Mutating an antibody Fv against a Streptomyces tetratricopeptide repeat protein

A glutamine at the start of a short loop marks this site on a Streptomyces tetratricopeptide repeat protein, and both chains of the starting antibody fragment reach it. All structures here are predicted, and each outcome comes from comparing computed interfaces, with nothing measured.

Target: METLRGAHDQLLARKDLRMAARVRVAIGAAHDHLGETDEAVRALREGAAALRDEEATHYEAQALVALADIQERAQGDPQEVRAHLERALEIYEAGGSPRAGELRERLTGGDDVTG

Starting design: VH: QVQLQQSGAELVKPGASVKLSCKASGYTFTKYAMYWVKQRPGQGLEWIGEIRPSNGYTNFNEKFKSKATLTVDKSSSTAYMQLSSLTSEDSAVYYCTRLGRRHYWGQGTLVTVSA VL: DIQMTQSPASLSVSVGETVTITCRASENVYKYLAWYQQKQGKSPQLLVYAASNLADGVPSRFSGSGSGTQYSLKINSLQSEDFGSYYCQHTLRSPWTFGGGTKLEIK

Predicted complex (target, then binder):
Amino acid sequence: METLRGAHDQLLARKDLRMAARVRVAIGAAHDHLGETDEAVRALREGAAALRDEEATHYEAQALVALADIQERAQGDPQEVRAHLERALEIYEAGGSPRAGELRERLTGGDDVTG
Amino acid sequence: QVQLQQSGAELVKPGASVKLSCKASGYTFTKYAMYWVKQRPGQGLEWIGEIRPSNGYTNFNEKFKSKATLTVDKSSSTAYMQLSSLTSEDSAVYYCTRLGRRHYWGQGTLVTVSA
Amino acid sequence: DIQMTQSPASLSVSVGETVTITCRASENVYKYLAWYQQKQGKSPQLLVYAASNLADGVPSRFSGSGSGTQYSLKINSLQSEDFGSYYCQHTLRSPWTFGGGTKLEIK
């Protein structure tokens, strides 16, 4: 954790804002692995917003899906989860990504099924 | 249909260990975390910890960190909890549960520690 | 650890009455708060998550509310199938502690 925060601070100081935002997302993932859902959600929200500001939309979509996964696991606000997935879907559809289909299915309330 | 099928009741002596199982079916085992809950007779619920089958990561209530060991077998879609150095305080029903869009609970395994 | 203080510990009420169970967290849990119902001899079942969202299949006579450190579960027009034990749980960070429970008995 301390190494990631140090890298983030150095990237901000050099104004490498896209990479700083990606490191912020990694900080969120590290918090999630430690069971620190509040810190994970905070870091991922900030990282996703920064990626959006840098127009790094592919990385923004990935961060939003990760954020939605963490919040859903923690039984967080389903309206916030939906908003994150809807934005990620918008990005994936605009880019023609095959991942758009999975998000559409998830957003339409499909049951958990094997397959 | 999603099911969590837990192993049968255990009668064990103080100081022994016991390994409880939770077999999952009806969903992709590696997509969801599994957690364990303890309920002593006539008492409330205690969160023991979680395991993520995709990577084996665990998070524990500190109270149970030296008592419980969580593992998974991905090939059989089965989660395990081993309880060590059993005392009468460990006599309880133990549940496995899976979170997601829907909640599923195993039927519980009764562990009785008796001299 | 975040402690969850649930009240009352038990309650004896008649069918048709309205019941409110409360849960206080030792610090802000930012609506990461769930409610469970456990009937005698059965596994717990999710009723409410994220403070106010009903789980699938839960009757509309159940409602959750609250924010910060104070949360409530309300049961309007109690039915005979509603007796059992009720637990709150926060999910803000590990460990995800439960409240002490409320046993709801029908007069």

Numbering is sequential along each chain. Antibody residues are labelled heavy-chain or light-chain; all others belong to the target. Each step mutates the parent, meaning the best design so far.

The first step combines light-chain Y32R and W96D, and predicted binding is greatly reduced. In the parent, both aromatic rings lie against Ala74, with the tyrosine also covering Gly76. The variant cannot be placed reliably. Charged groups probably suit this small nonpolar patch poorly, though either mutation could be responsible.

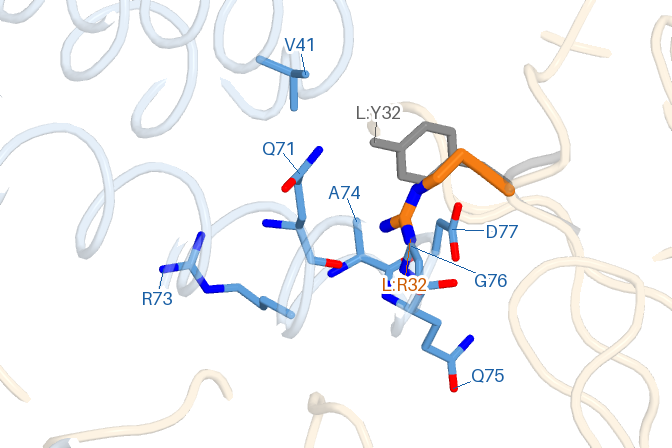
Light-chain Y32R is overlaid on the parent's pose near Ala74 and Gly76, with the old side chain gray, the new one orange and target residues blue. The close-ups each come from a single predicted structure, whose polar contacts are dashed; the text follows the consensus of the predictions, so the two can differ.

With heavy-chain Y32H and light-chain T91F, the modelled interface deteriorates sharply. The tyrosine only grazes Asp112, whereas the threonine sits against Ala74 and hydrogen-bonds to its backbone. No dependable pose emerges; phenylalanine lacks the hydroxyl and may be too bulky here.

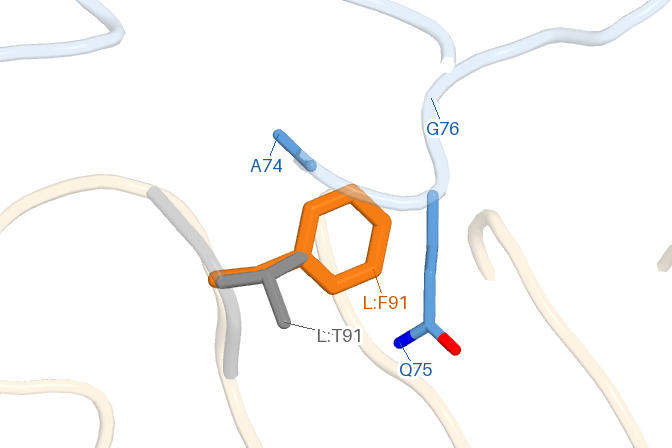
Light-chain T91F is overlaid on the parent's pose beside Ala74, Gln75 and Gly76.

A variant carrying heavy-chain E50P and light-chain S94D is predicted to bind more weakly. The aspartate keeps serine's backbone hydrogen bond to Gly35, but proline loses glutamate's marginal contact with Arg73, and heavy-chain Leu99 leaves Gln75. Proline may distort the base of CDR-H2 while removing a complementary charge.

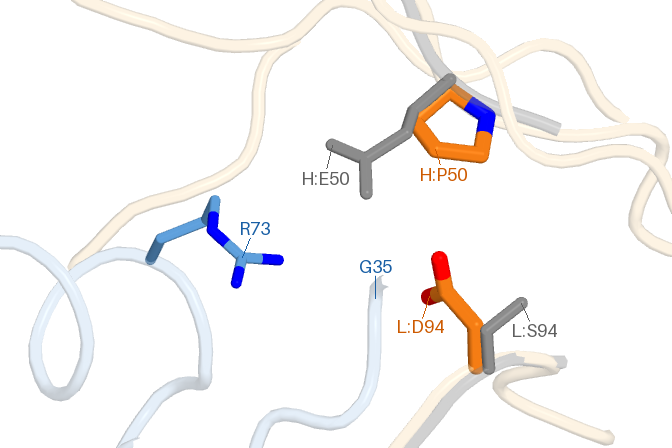
Light-chain S94D and heavy-chain E50P are shown with Gly35 and Arg73.

Light-chain L92H, in CDR-L3, greatly reduces predicted binding. Histidine still rests against Asp38, but the backbone hydrogen bond moves from Asp38 to Thr37, and light-chain Arg93 loses its salt bridge to Asp38. The ring appears to shift the loop, at a cost that a new contact between light-chain Trp96 and Arg73 does not offset.

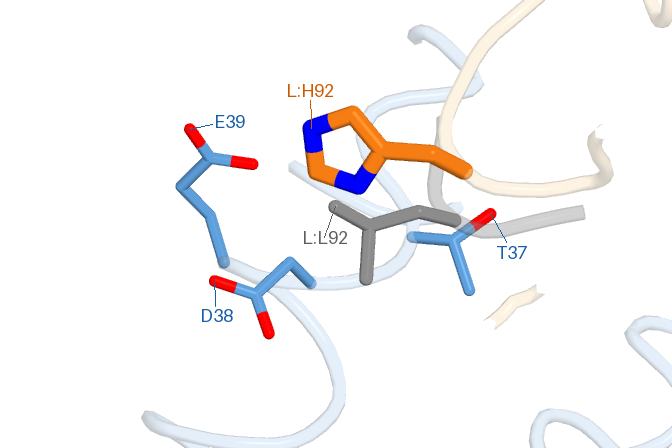
Light-chain L92H appears beside Thr37, Asp38 and Glu39.

Pairing heavy-chain R101T with light-chain T91V makes the modelled interface deteriorate severely. The original residues hydrogen-bond to the backbones of Arg106 and Ala74, respectively. The variant's placement is uncertain, but both bonds are plausibly lost, since threonine lacks arginine's reach and valine lacks threonine's hydroxyl.

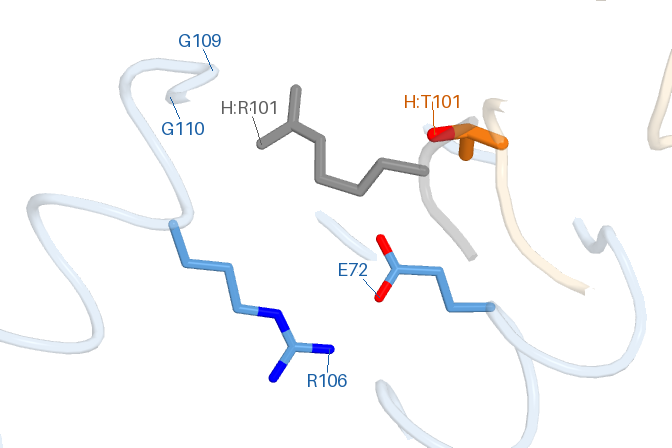
Heavy-chain R101T is overlaid on the parent's pose near Arg106 and Gly109.

The framework mutation light-chain Y49R leaves predicted binding essentially unchanged. Arginine lies against Gln75 and Pro78 as tyrosine does, and adds a hydrogen bond to Gln75. The cost of partly burying a charge may cancel that gain. The parent is retained.

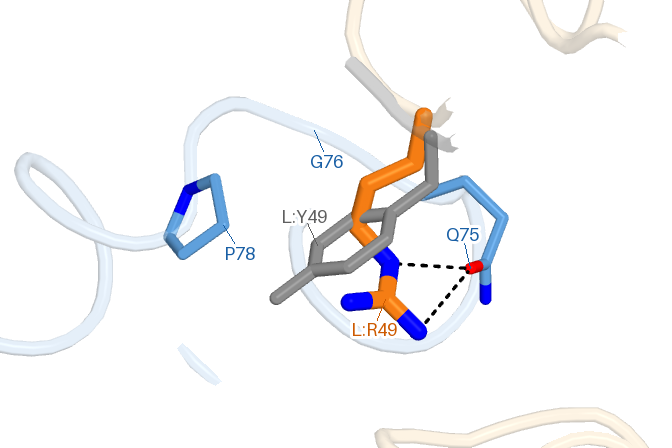
Light-chain Y49R is shown with Gln75, Gly76 and Pro78.

After heavy-chain Y27R and light-chain Y32L, the antibody is predicted to bind far more weakly. The heavy-chain tyrosine merely brushes Thr114, while the light-chain one covers Ala74 and Gly76. As in the earlier step that removes this light-chain ring, no reliable pose results. Its flat face may matter, although it is never mutated alone.

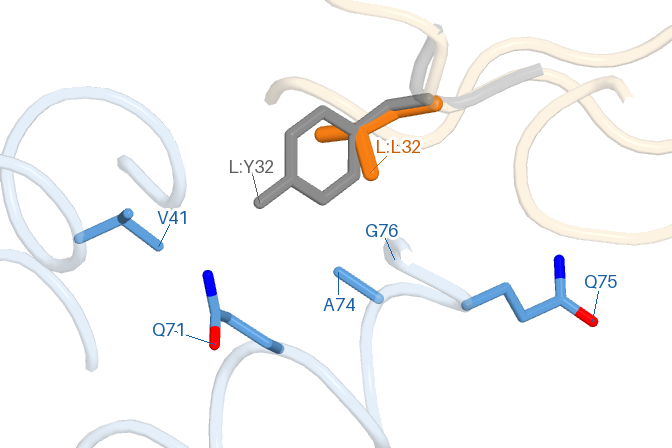
Light-chain Y32L is overlaid on the parent's pose near Ala74 and Gly76.

Heavy-chain R52Q and light-chain Y49W together reduce predicted binding drastically. The parent's arginine forms a salt bridge and a hydrogen bond with Asp32, and its tyrosine contacts Gln75 and Pro78. The new contacts are uncertain, but glutamine cannot supply the charge, and tryptophan may crowd the target loop.

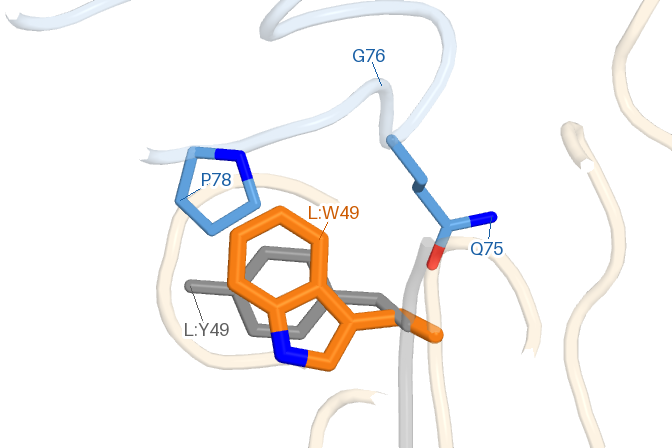
Light-chain Y49W appears with Gln75, Gly76 and Pro78.

With heavy-chain Y35F and L99Q, the modelled interface improves. Phenylalanine settles against Arg73, which tyrosine hardly reaches, and light-chain Trp96 gains contact there too. In CDR-H3, glutamine replaces leucine's nonpolar contact with a hydrogen bond to Gln75, plausibly a better match for a polar partner. Either mutation may account for the gain, and both pass into the new parent.

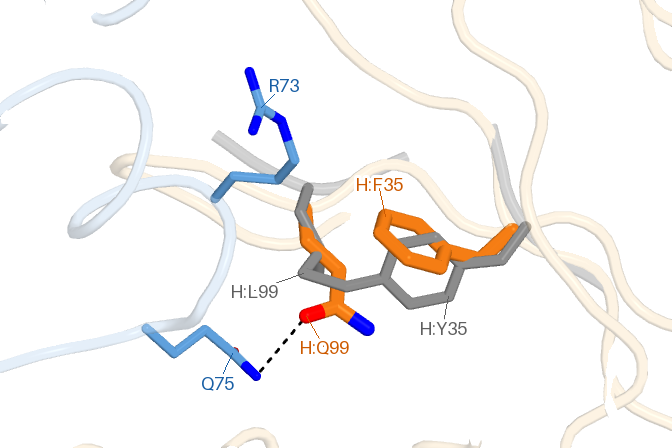
Heavy-chain Y35F and L99Q are shown with Arg73 and Gln75.

Heavy-chain R52M, in CDR-H2, reduces predicted binding. Arginine engages both the carboxylate and the backbone of Asp32, whereas methionine makes no lasting target contact. Those bonds apparently outweigh any repulsion between the arginine and nearby Arg73.

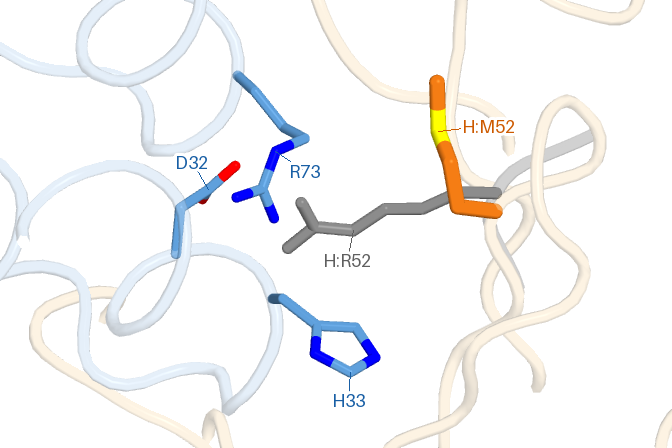
Heavy-chain R52M appears near Asp32, His33 and Arg73.

The light-chain N53K variant is predicted to bind more weakly. Both side chains rest against Pro78 from CDR-L2, so the contacts leave the difference unexplained.

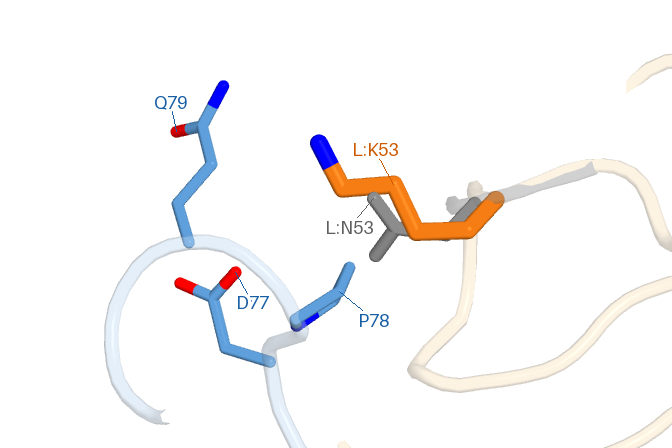
Light-chain N53K is shown beside Asp77, Pro78 and Gln79.

When heavy-chain Y27D accompanies heavy-chain R101K, the modelled interface deteriorates. Tyrosine's contact with Asp112 and arginine's hydrogen bond to the Arg106 backbone disappear without stable replacements. Heavy-chain Arg98 also loses a salt bridge to Asp111, and heavy-chain Gln99 its bond to Gln75. The acidic tail of the target may repel aspartate, and lysine may miss arginine's bonding geometry.

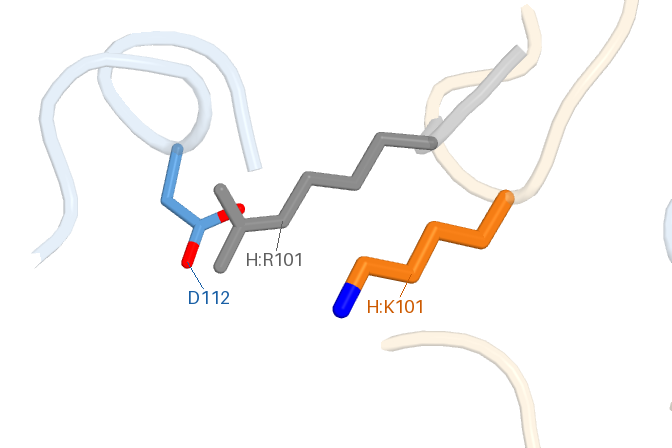
Heavy-chain R101K is shown with Asp112, the parent overlaid on the variant's pose.

Light-chain R93N, in CDR-L3, improves predicted binding. In place of a salt bridge to Asp38, asparagine hydrogen-bonds to that side chain and to the backbones of Thr37 and Asp38, while touching Glu36. The short amide seems to let the loop fit more closely. Light-chain Leu92 now engages Thr37 and heavy-chain Ala33 meets Arg73, although heavy-chain Gln99 and light-chain Tyr36 lose bonds to Gln75. This variant becomes the parent.

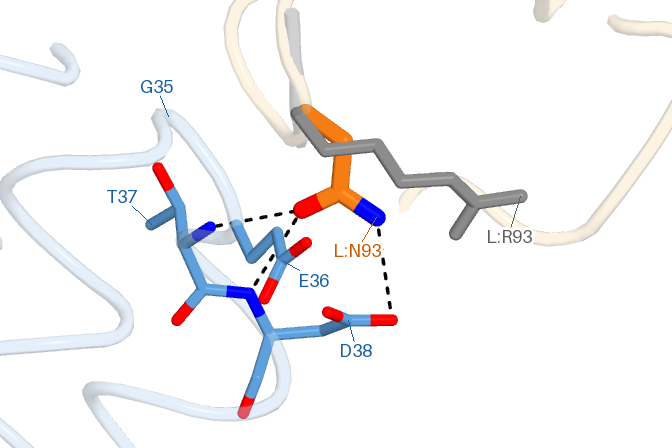
Light-chain R93N appears with Gly35, Glu36, Thr37 and Asp38.

Combining heavy-chain R102K with light-chain N93K gives a variant predicted to bind more weakly. The heavy-chain lysine turns a marginal contact with Asp111 into a closer one with a backbone hydrogen bond, and the bonds to Gln75 return. The light-chain lysine, however, only skims Gly35 through Asp38, so losing asparagine's network is the likelier cause.

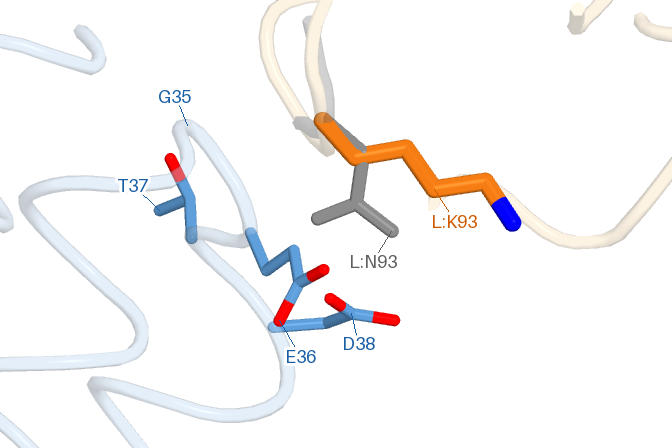
Light-chain N93K is shown beside Gly35, Glu36, Thr37 and Asp38.

With heavy-chain F35D and light-chain S94R, the modelled interface improves. Phenylalanine only brushes Arg73 in this parent, whereas aspartate forms a salt bridge with it. The new arginine keeps serine's backbone bond to Gly35 and adds a hydrogen bond to Thr37, despite lying near the like-charged Arg73. Nearby acids may ease that repulsion. The mutations are not tested separately, and both are kept.

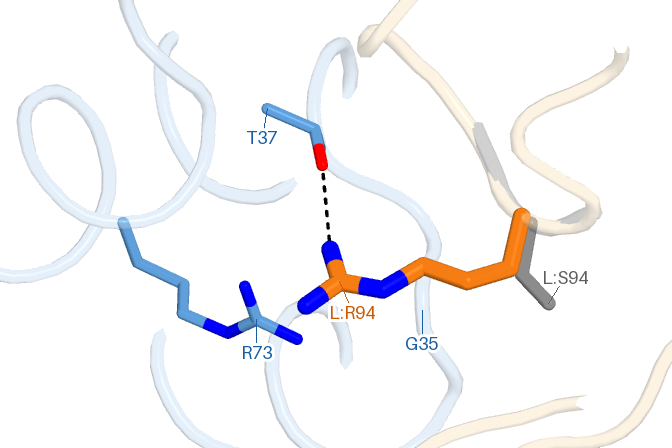
Light-chain S94R appears with Gly35, Thr37 and Arg73.

The best design overall carries heavy-chain Y35D and L99Q with light-chain R93N and S94R. Its interface is confidently modelled, and it is predicted to bind far more tightly than the starting design.

Final design: VH: QVQLQQSGAELVKPGASVKLSCKASGYTFTKYAMDWVKQRPGQGLEWIGEIRPSNGYTNFNEKFKSKATLTVDKSSSTAYMQLSSLTSEDSAVYYCTRQGRRHYWGQGTLVTVSA VL: DIQMTQSPASLSVSVGETVTITCRASENVYKYLAWYQQKQGKSPQLLVYAASNLADGVPSRFSGSGSGTQYSLKINSLQSEDFGSYYCQHTLNRPWTFGGGTKLEIK

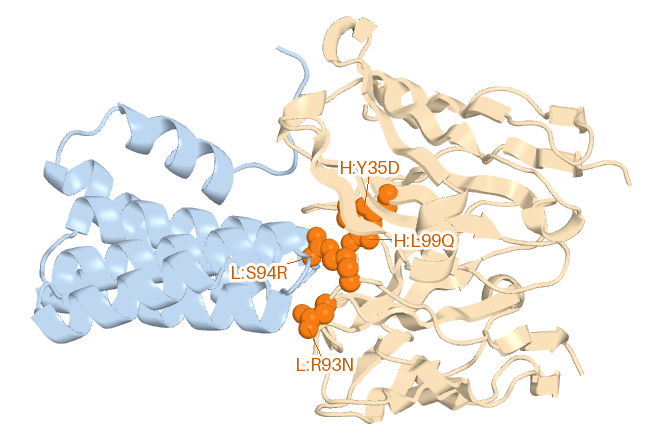
The final complex shows the target in pale blue, the antibody in pale orange and the side chains that differ from the start as orange spheres.

The predictions favor a binder that meets Arg73 with acids at heavy-chain positions 35 and 50, and Asp32 with arginine at heavy-chain 52. Along Gly35 to Asp38 they favor hydrogen bonding over simple charge matching, with light-chain Leu92, Asn93 and Arg94. Around Ala74 to Gly76, the preferred design keeps aromatic rings at light-chain 32 and 96, a small hydroxyl-bearing side chain at light-chain 91, and polar residues at heavy-chain 99 and 103, while heavy-chain Arg101 reaches the Arg106 and Gly109 backbones. Single mutations argue against methionine at heavy-chain 52, histidine at light-chain 92 and lysine at light-chain 53. Paired mutations suggest, less directly, avoiding proline at heavy-chain 50, lysine at light-chain 93, and replacement of heavy-chain Arg101 or the light-chain residues enclosing Ala74.